The starting design is a 74-residue minibinder that rests an N-terminal loop and parts of three helices against a largely helical surface of its target, Mediator of RNA polymerase II transcription subunit 31 from Agaricomycetes.

Target sequence: MSQPEDPRAANRARFELELEFVQSLANPFYLHSLAQQNILNQPAFINYLNYLQYWKDKDYARFILYPHALHHLDLLQHAQFRAEIGKDEWREYLNQKQFDHWRTWREPKRPSAVQPSNSQPNSNNIRLS

Starting binder: GPEFPKLTKEQVEAQLEFIEKFPNSPVAISMLLAILANAGAEEAAAEVLEKLRGMSPEEQKEEIMRIVEELEKQ

Folding the sequences together gives this model.
């Protein structure tokens, strides 16, 4: 029945949906999709992110499971960050990191995990260079 | 715990315009529920969310636009 630690039923939906949205900001592919939808630079969206800054206060931040969510919430206030998210180069970078992860896993060169990748030099090439 | 921040009339008006432009965006639903709760209709906000979760995207857009129009009459 206490209001402080268990939001009243009247406010539960607001709390849960705002939390879900703030946490979704941790996903860089989702941020790119918002840029592609032409949402990030809408003044109302930026104002909404400003409203959501209260999730950085300790009483709300304790519910955030993905620390990068709050970092991105702060960075999205900056036009330079919003512009970077929208670039195709940013999407290509994210895809390349995921592709290199799966390639390395599927193509182990030696039992000691020494792996020269032809298109993505391994640590041995970097070290010898 | 701390009170939810209030939305100004200007913020509400801007967010309603955003919702009309992007009614299928998940952020539009989040904004809509904050507006309803800010207007003192928190129980209605919970009912709206549950109703929307049971709808197709086309039905959601229609319902969201209906709610926006009703809010704009206030």
């Amino acid at each position: 029945m206490s209001q402080p630690e268990d939001p009243r039923a009247a406010n539960r939906a607001r709390f849960e949906l705002e939390l879900e949205f703030v946490q979704s900001l941790a996903n860089p592919f989702y941020l790119h999709s918002l840029a592609q939808q032409n949402i990030l630079n809408q003044p109302a969206f930026i104002n909404y992110l400003n409203y959501l800054q209260y999730w950085k206060d300790k009483d709300y931040a304790r519910f955030i499971l993905y620390p990068h969510a709050l970092h991105h919430l702060d960075l999205l206030q900056h036009a330079q960050f919003r512009a970077e998210i929208g670039k195709d180069e940013w999407r290509e970078y994210l895809n390349q990191k995921q592709f290199d992860h799966w390639r390395t896993w599927r193509e182990p060169k030696r039992p000691s995990a020494v792996q020269p990748s032809n298109s993505q030099p391994n640590s041995n090439n970097i070290r010898l260079s | 715990g701390p009170e939810f921040p209030k939305l100004t009339k200007e913020q509400v008006e801007a967010q309603l315009e955003f919702i009309e432009k992007f009614p299928n965006s998940p952020v539009a639903i989040s904004m809509l529920l904050a507006i309803l709760a800010n207007a003192g209709a928190e129980e209605a906000a919970a009912e709206v969310l549950e109703k929307l979760r049971g709808m197709s995207p086309e039905e959601q857009k229609e319902e969201i636009m209906r709610i926006v129009e009703e809010l704009e009459k206030q």

The binder's opening loop runs across the target's Arg14, Tyr51, Tyr54 and Tyr60. Its first helix and the following loop meet target Ile39, Gln42, Ala44 and Phe45. Its second helix lies along target Arg14, Leu17, Phe21 and Tyr48, and its third reaches target Ala10 and Asn11. All structures and outcomes here are computed rather than measured, so real binding may differ. Each round makes a change to the reference, meaning the best design so far.

Q: Could you help me understand how L7I affects the binder's recognition of the target?

A: Predicted recognition looks essentially the same. Leu7, in the binder's opening loop, rests against target Tyr51, whereas isoleucine only grazes that ring and target Arg14. The leucine contact seems to contribute little, and the starting design remains the reference.

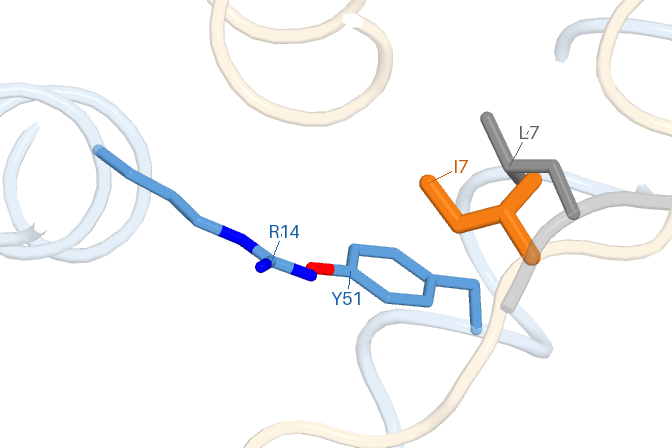
L7I, with the old side chain in gray, the new one in orange, and target Arg14 and Tyr51 in blue. Each close-up shows one of several predicted models, with close polar atoms joined by dashes; only those that persist from model to model count as bonds in the text.

Q: Is L7W something I'd regret ordering, binding-wise?

A: No, it improves predicted binding. Tryptophan keeps the contact with target Tyr51 and also reaches target Tyr48, probably because its broad ring suits this aromatic surface. Binder Ser30 gains a backbone hydrogen bond with the same Tyr48, although binder Phe4 loses contact with target Asn11, Phe15 and Tyr54. L7W joins the reference.

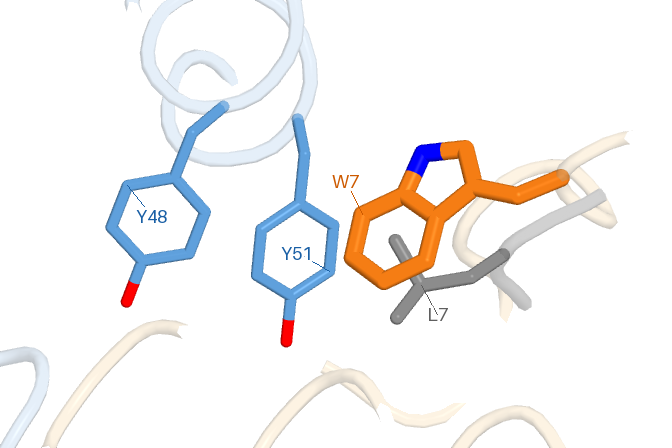
L7W beside target Tyr48 and Tyr51.

Q: Is the A37R variant going to bind the target worse?

A: Yes, it is predicted to. Ala37, on the binder's second helix, sits against target Arg14. Arginine adds hydrogen bonds to target Tyr51 and Tyr54 but brings its positive charge close to that of Arg14. Repulsion plausibly outweighs the new bonds, and alanine stays.

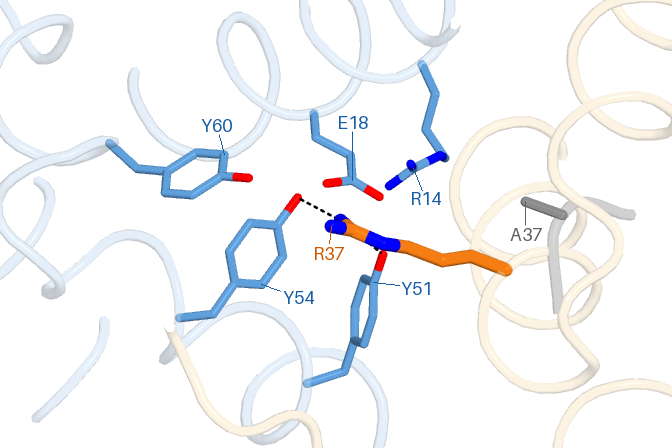
A37R among target Arg14, Glu18, Tyr51, Tyr54 and Tyr60.

Q: What effect does A37T have on recognition?

A: Modelled recognition hardly moves. Threonine lies against target Arg14, as alanine does, and adds a hydrogen bond to it. A small, neutral side chain seems to fit, but the bond may only repay the cost of taking the hydroxyl out of water. The reference keeps Ala37.

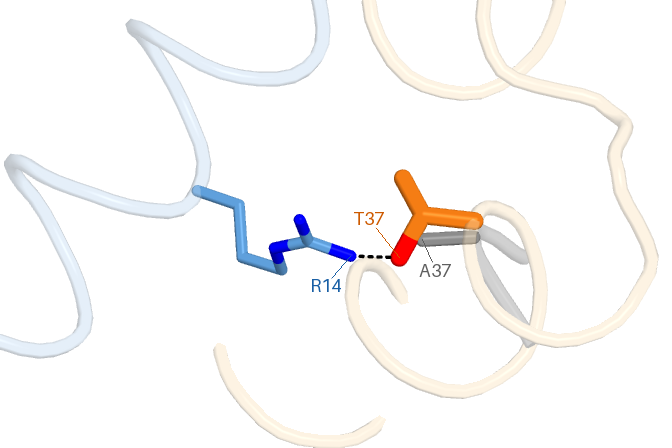
A37T next to target Arg14.

Q: Would I regret ordering E42M?

A: Probably; predicted binding gets worse. In the reference, Glu42 on the binder's third helix touches target Ala10. Methionine reaches target Asn11 too, but contacts shift elsewhere. Some form, while binder Ile29 parts from target Leu17 and binder Leu49 from target Ala13. The helices may settle less favorably, and the change is dropped.

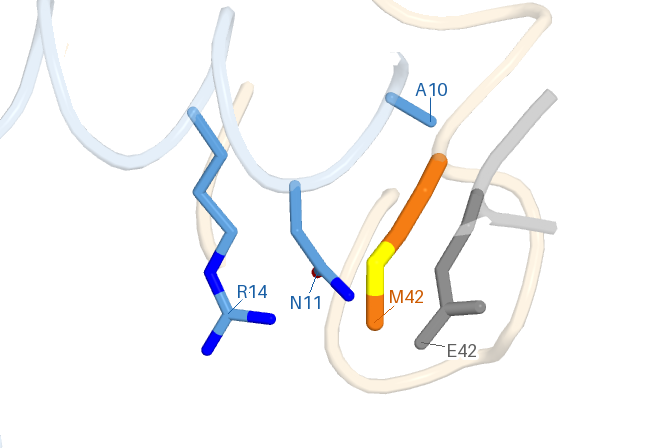
E42M with target Ala10, Asn11 and Arg14.

Q: Will the E42Y variant bind the target worse?

A: Yes, far worse in the prediction. Tyrosine touches target Ala10 just as glutamate does, while binder Ile29 and Leu49 again lose their contacts with target Leu17 and Ala13. Losing the negative charge may matter, but the contacts do not explain so large a drop.

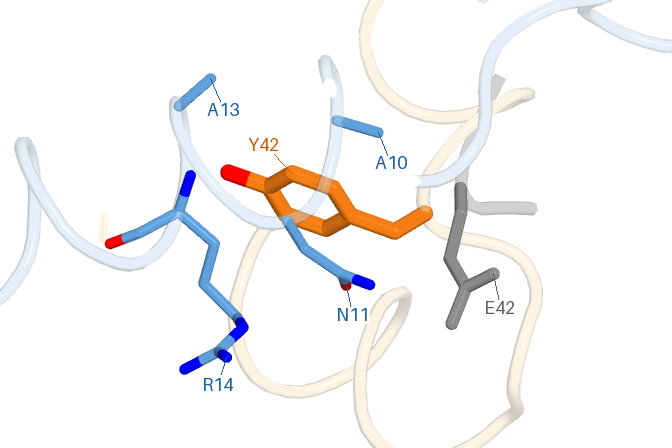
E42Y near target Ala10, Asn11, Ala13 and Arg14.

Q: I wonder how M31V affects recognition of the target?

A: Computed recognition suffers. Met31, on the binder's second helix, leans on target Tyr48. Valine does too, but the backbone hydrogen bond between binder Ser30 and that tyrosine disappears. A short, branched side chain may support this arrangement less well than flexible methionine, which stays.

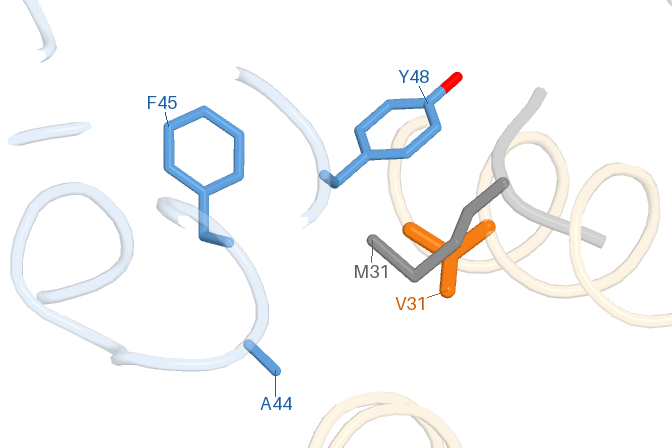
M31V facing target Ala44, Phe45 and Tyr48.

Q: As far as binding goes, is E42L an order I'd regret?

A: Probably; binding is expected to weaken. Leucine touches target Asn11 in place of Ala10, and binder Ile29 loses target Leu17. Methionine, tyrosine and leucine all do worse than glutamate, suggesting that this position prefers a charged or strongly polar side chain. Glu42 is retained.

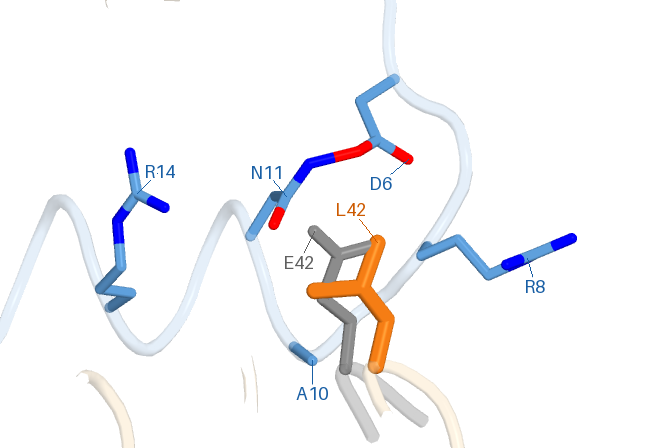
E42L among target Asp6, Arg8, Ala10, Asn11 and Arg14.

Q: Is the M31R variant going to bind less well?

A: Yes, predicted binding is far worse. Binder Met31 offers target Tyr48 a nonpolar surface, and burying a charge there would probably be costly. The variant cannot be placed reliably on the target, so its contacts are unknown, and it is set aside.

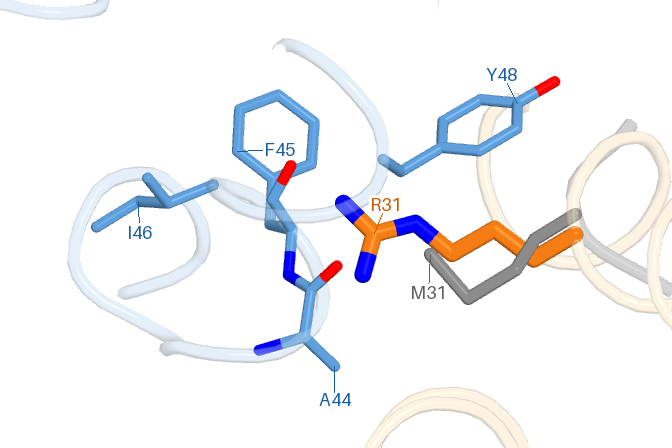
M31R laid onto the earlier design's pose, with target Ala44, Phe45, Ile46 and Tyr48.

Q: Can you explain what K21R does to recognition?

A: Predicted recognition is about the same. Lys21, on the binder's first helix, only brushes target Gln42, while arginine forms a hydrogen bond with it. Water probably competes for such a bond, leaving little net benefit. The reference keeps lysine.

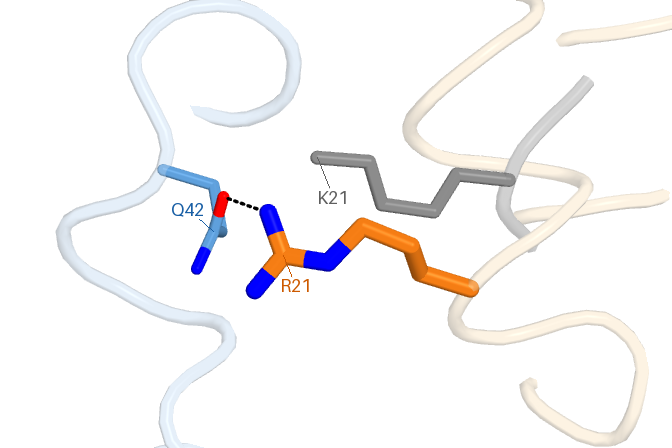
K21R beside target Gln42.

Q: Would I be sorry to have ordered V27E?

A: Probably; modelled binding gets worse. Val27, on the binder's second helix, nestles among target Phe21, Phe45 and Tyr48. Glutamate keeps the phenylalanine contacts and forms a hydrogen bond to target Tyr30, but loses Tyr48. That bond is unlikely to pay for putting a charge in a hydrophobic pocket. Valine stays.

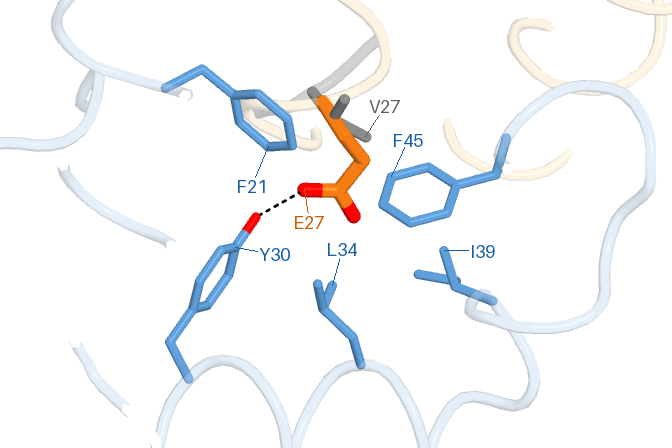
V27E, with the old binder laid onto the new pose, among target Phe21, Tyr30, Leu34, Ile39 and Phe45.

Q: Does the F22L variant bind the target worse?

A: No, it is predicted to bind about equally. Phe22, in the loop after the binder's first helix, covers target Ile39 and Gln42. Leucine holds only Ile39, which appears to be enough. Binder Ile29 also loses target Leu17 in this round, so that loss alone probably does not explain the results at binder position 42. The reference is unchanged.

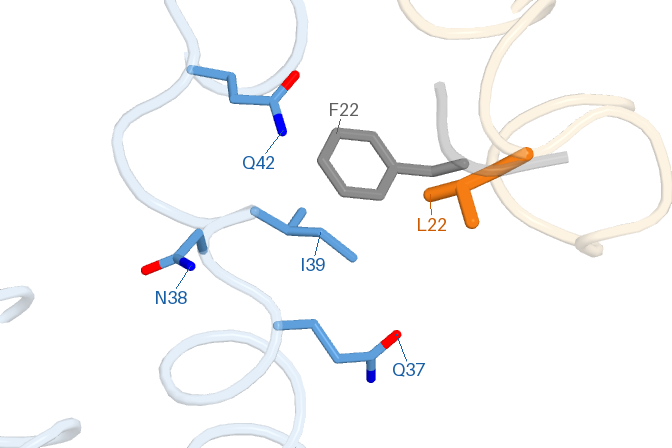
F22L with target Gln37, Asn38, Ile39 and Gln42.

Q: How does F22V affect recognition of the target?

A: Recognition is predicted to suffer. Valine makes no lasting contact with the target, giving up both Ile39 and Gln42. Since leucine is tolerated, the position seems to need a nonpolar side chain long enough to reach target Ile39. Binder Phe22 stays.

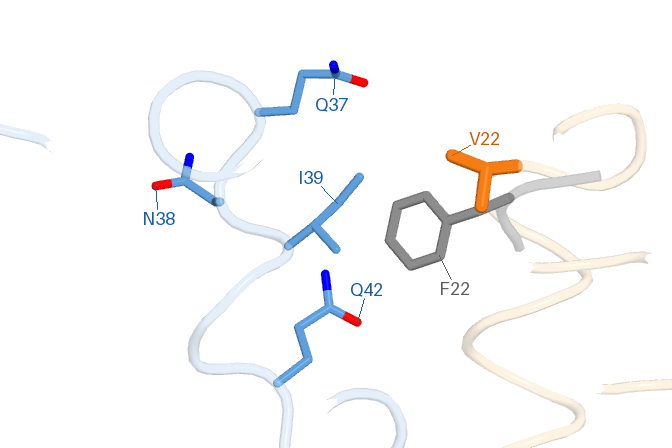
F22V with target Gln37, Asn38, Ile39 and Gln42.

Q: Is F18M a change I'd regret ordering?

A: Probably; computed binding weakens. Phe18, on the binder's first helix, fits against target Ile39, Gln42, Ala44 and Phe45, and methionine reaches the same residues. Nearby, binder Met31 gains target Ala44 while binder Val27 loses target Tyr48. A flexible chain may fill this site less snugly than a flat ring, and phenylalanine is kept.

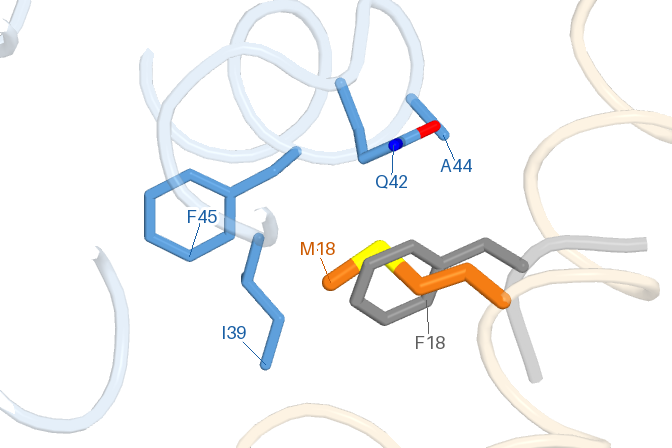
F18M against target Ile39, Gln42, Ala44 and Phe45.

Q: Is the L33I variant going to bind the target worse?

A: No, it is predicted to bind better. In the reference, Leu33 on the binder's second helix contacts target Leu17, and isoleucine adds target Arg14. Binder Phe4 regains target Tyr54, though binder Ile29 loses Leu17. Branching closer to the backbone may bring the side chain against the nonpolar stem of the arginine. L33I joins L7W in the reference.

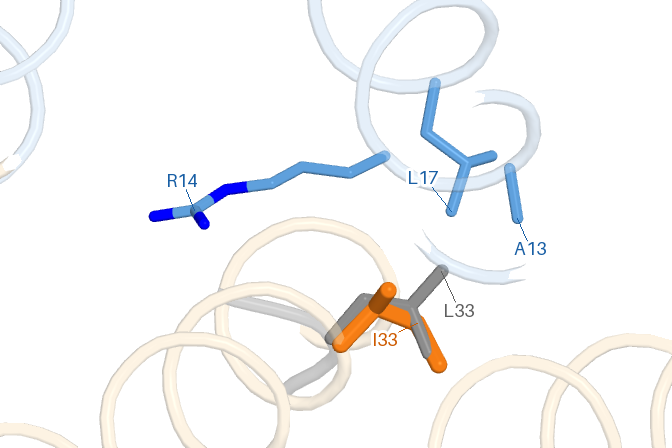
L33I beside target Ala13, Arg14 and Leu17.

Q: Could you walk me through the effect of F4P on recognition?

A: Predicted recognition improves. In the binder's opening loop, proline touches target Arg14, Tyr51 and Tyr54, just as phenylalanine does. The gains lie nearer the chain's tip, where binder Gly1 makes a backbone hydrogen bond with target Asp59. Binder Pro2 makes another with target Tyr60 and trades target Tyr54 for Asp57. Proline restricts the backbone and may hold the loop in a shape that allows these bonds. F4P is carried into the reference.

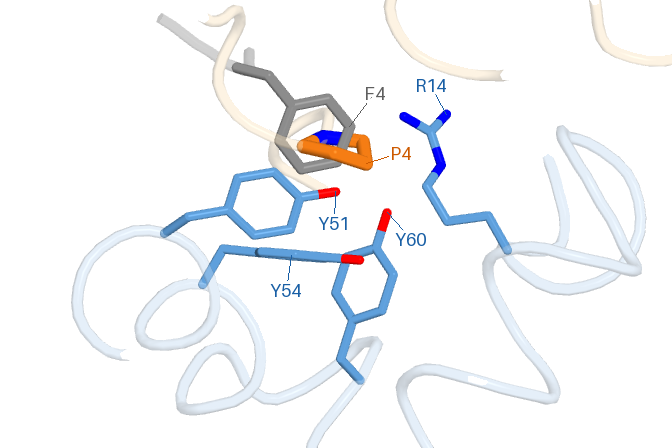
F4P with target Arg14, Tyr51, Tyr54 and Tyr60.

Q: Binding-wise, would I regret ordering F18S?

A: Very likely; predicted binding gets far worse. Small, polar serine presumably cannot replace the ring of binder Phe18 against target Ile39, Gln42, Ala44 and Phe45. No dependable bound arrangement emerges to check this against, and the change is discarded.

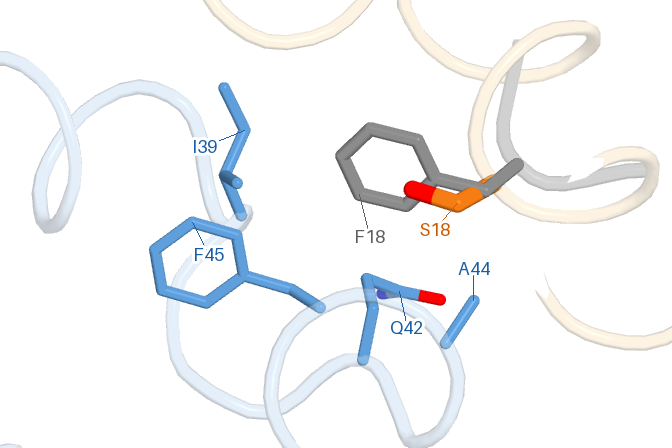
F18S with target Ile39, Gln42, Ala44 and Phe45.

Q: Will the P4Y variant bind less well?

A: Yes, far less well by prediction. Tyrosine keeps the contacts with target Arg14 and Tyr54 but loses Tyr51. The binder's tip also gives up its backbone hydrogen bonds with target Asp59 and Tyr60 and its contact with Asp57. With both phenylalanine and tyrosine trailing proline, loop shape seems to matter more here than aromatic bulk. Binder Pro4 stays.

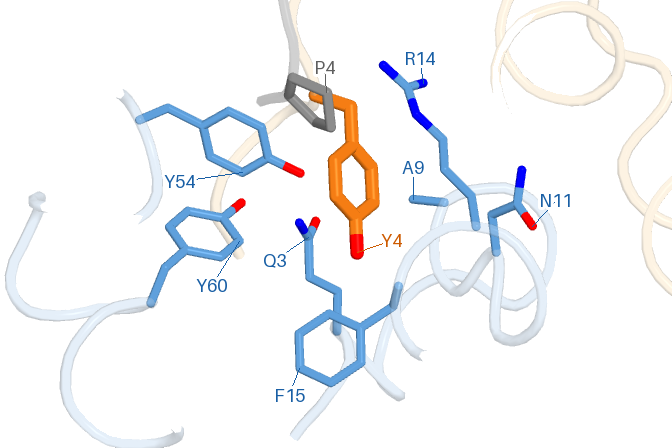
P4Y among target residues including Asn11, Arg14, Phe15, Tyr54 and Tyr60.

Q: What does F18L do to the binder's recognition of the target?

A: Modelled recognition suffers greatly. Leucine is hydrophobic but may lack the reach and flat face that binder Phe18 presents to target Ile39, Gln42, Ala44 and Phe45. The variant's placement is too uncertain to reveal new contacts, and phenylalanine remains.

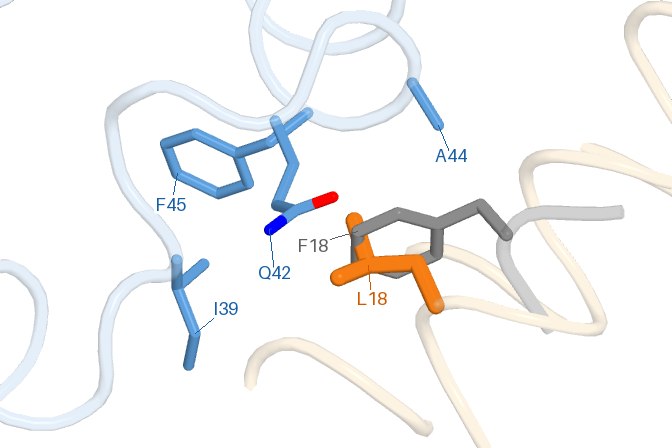
F18L with target Ile39, Gln42, Ala44 and Phe45.

The best design overall combines F4P, L7W and L33I. It is predicted to bind far better than the starting design, and its interface is modelled with confidence.

Final binder: GPEPPKWTKEQVEAQLEFIEKFPNSPVAISMLIAILANAGAEEAAAEVLEKLRGMSPEEQKEEIMRIVEELEKQ

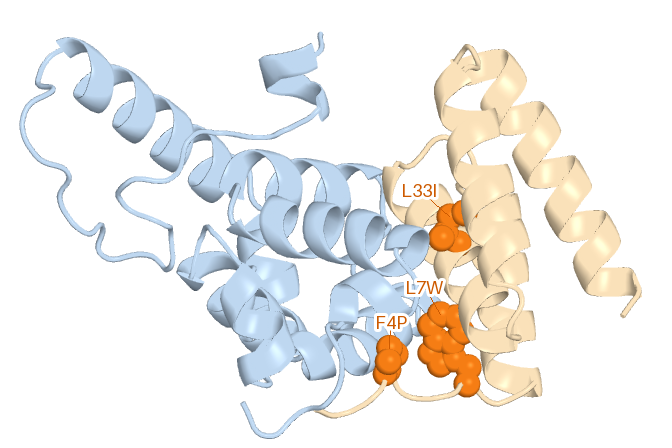
The final complex, with the target in pale blue, the binder in pale orange and the side chains changed by F4P, L7W and L33I as orange spheres.

The predictions favor a binder that covers this target's aromatic and nonpolar patches with closely fitting side chains. Binder position 18 does best with phenylalanine, against target Ile39 and Phe45, and binder position 22 needs the reach of phenylalanine or leucine. Around target Tyr48, the favored binder residues are nonpolar Val27 and Met31, hydrogen-bonding Ser30, and a broad Trp7 that extends to target Tyr51. Binder Ile33 suits the surface formed by target Ala13, Arg14 and Leu17, while Pro4 appears to shape the binder's opening loop for backbone bonds to target Asp59 and Tyr60. Binder position 37 does best small and neutral, and position 42 as glutamate. The final model also has a salt bridge from binder Arg53 to target Glu16, which no round tests.

The predictions argue against charges at binder positions 27 and 31, a positive charge beside target Arg14, and hydrophobic replacements for binder Glu42. They also disfavor shortening binder positions 22 or 31 to valine, placing an aromatic ring at position 4, or removing the one at position 18. An added side-chain hydrogen bond is not enough to improve predicted binding in any of these rounds, and the gains appear to come from nonpolar fit and loop shape.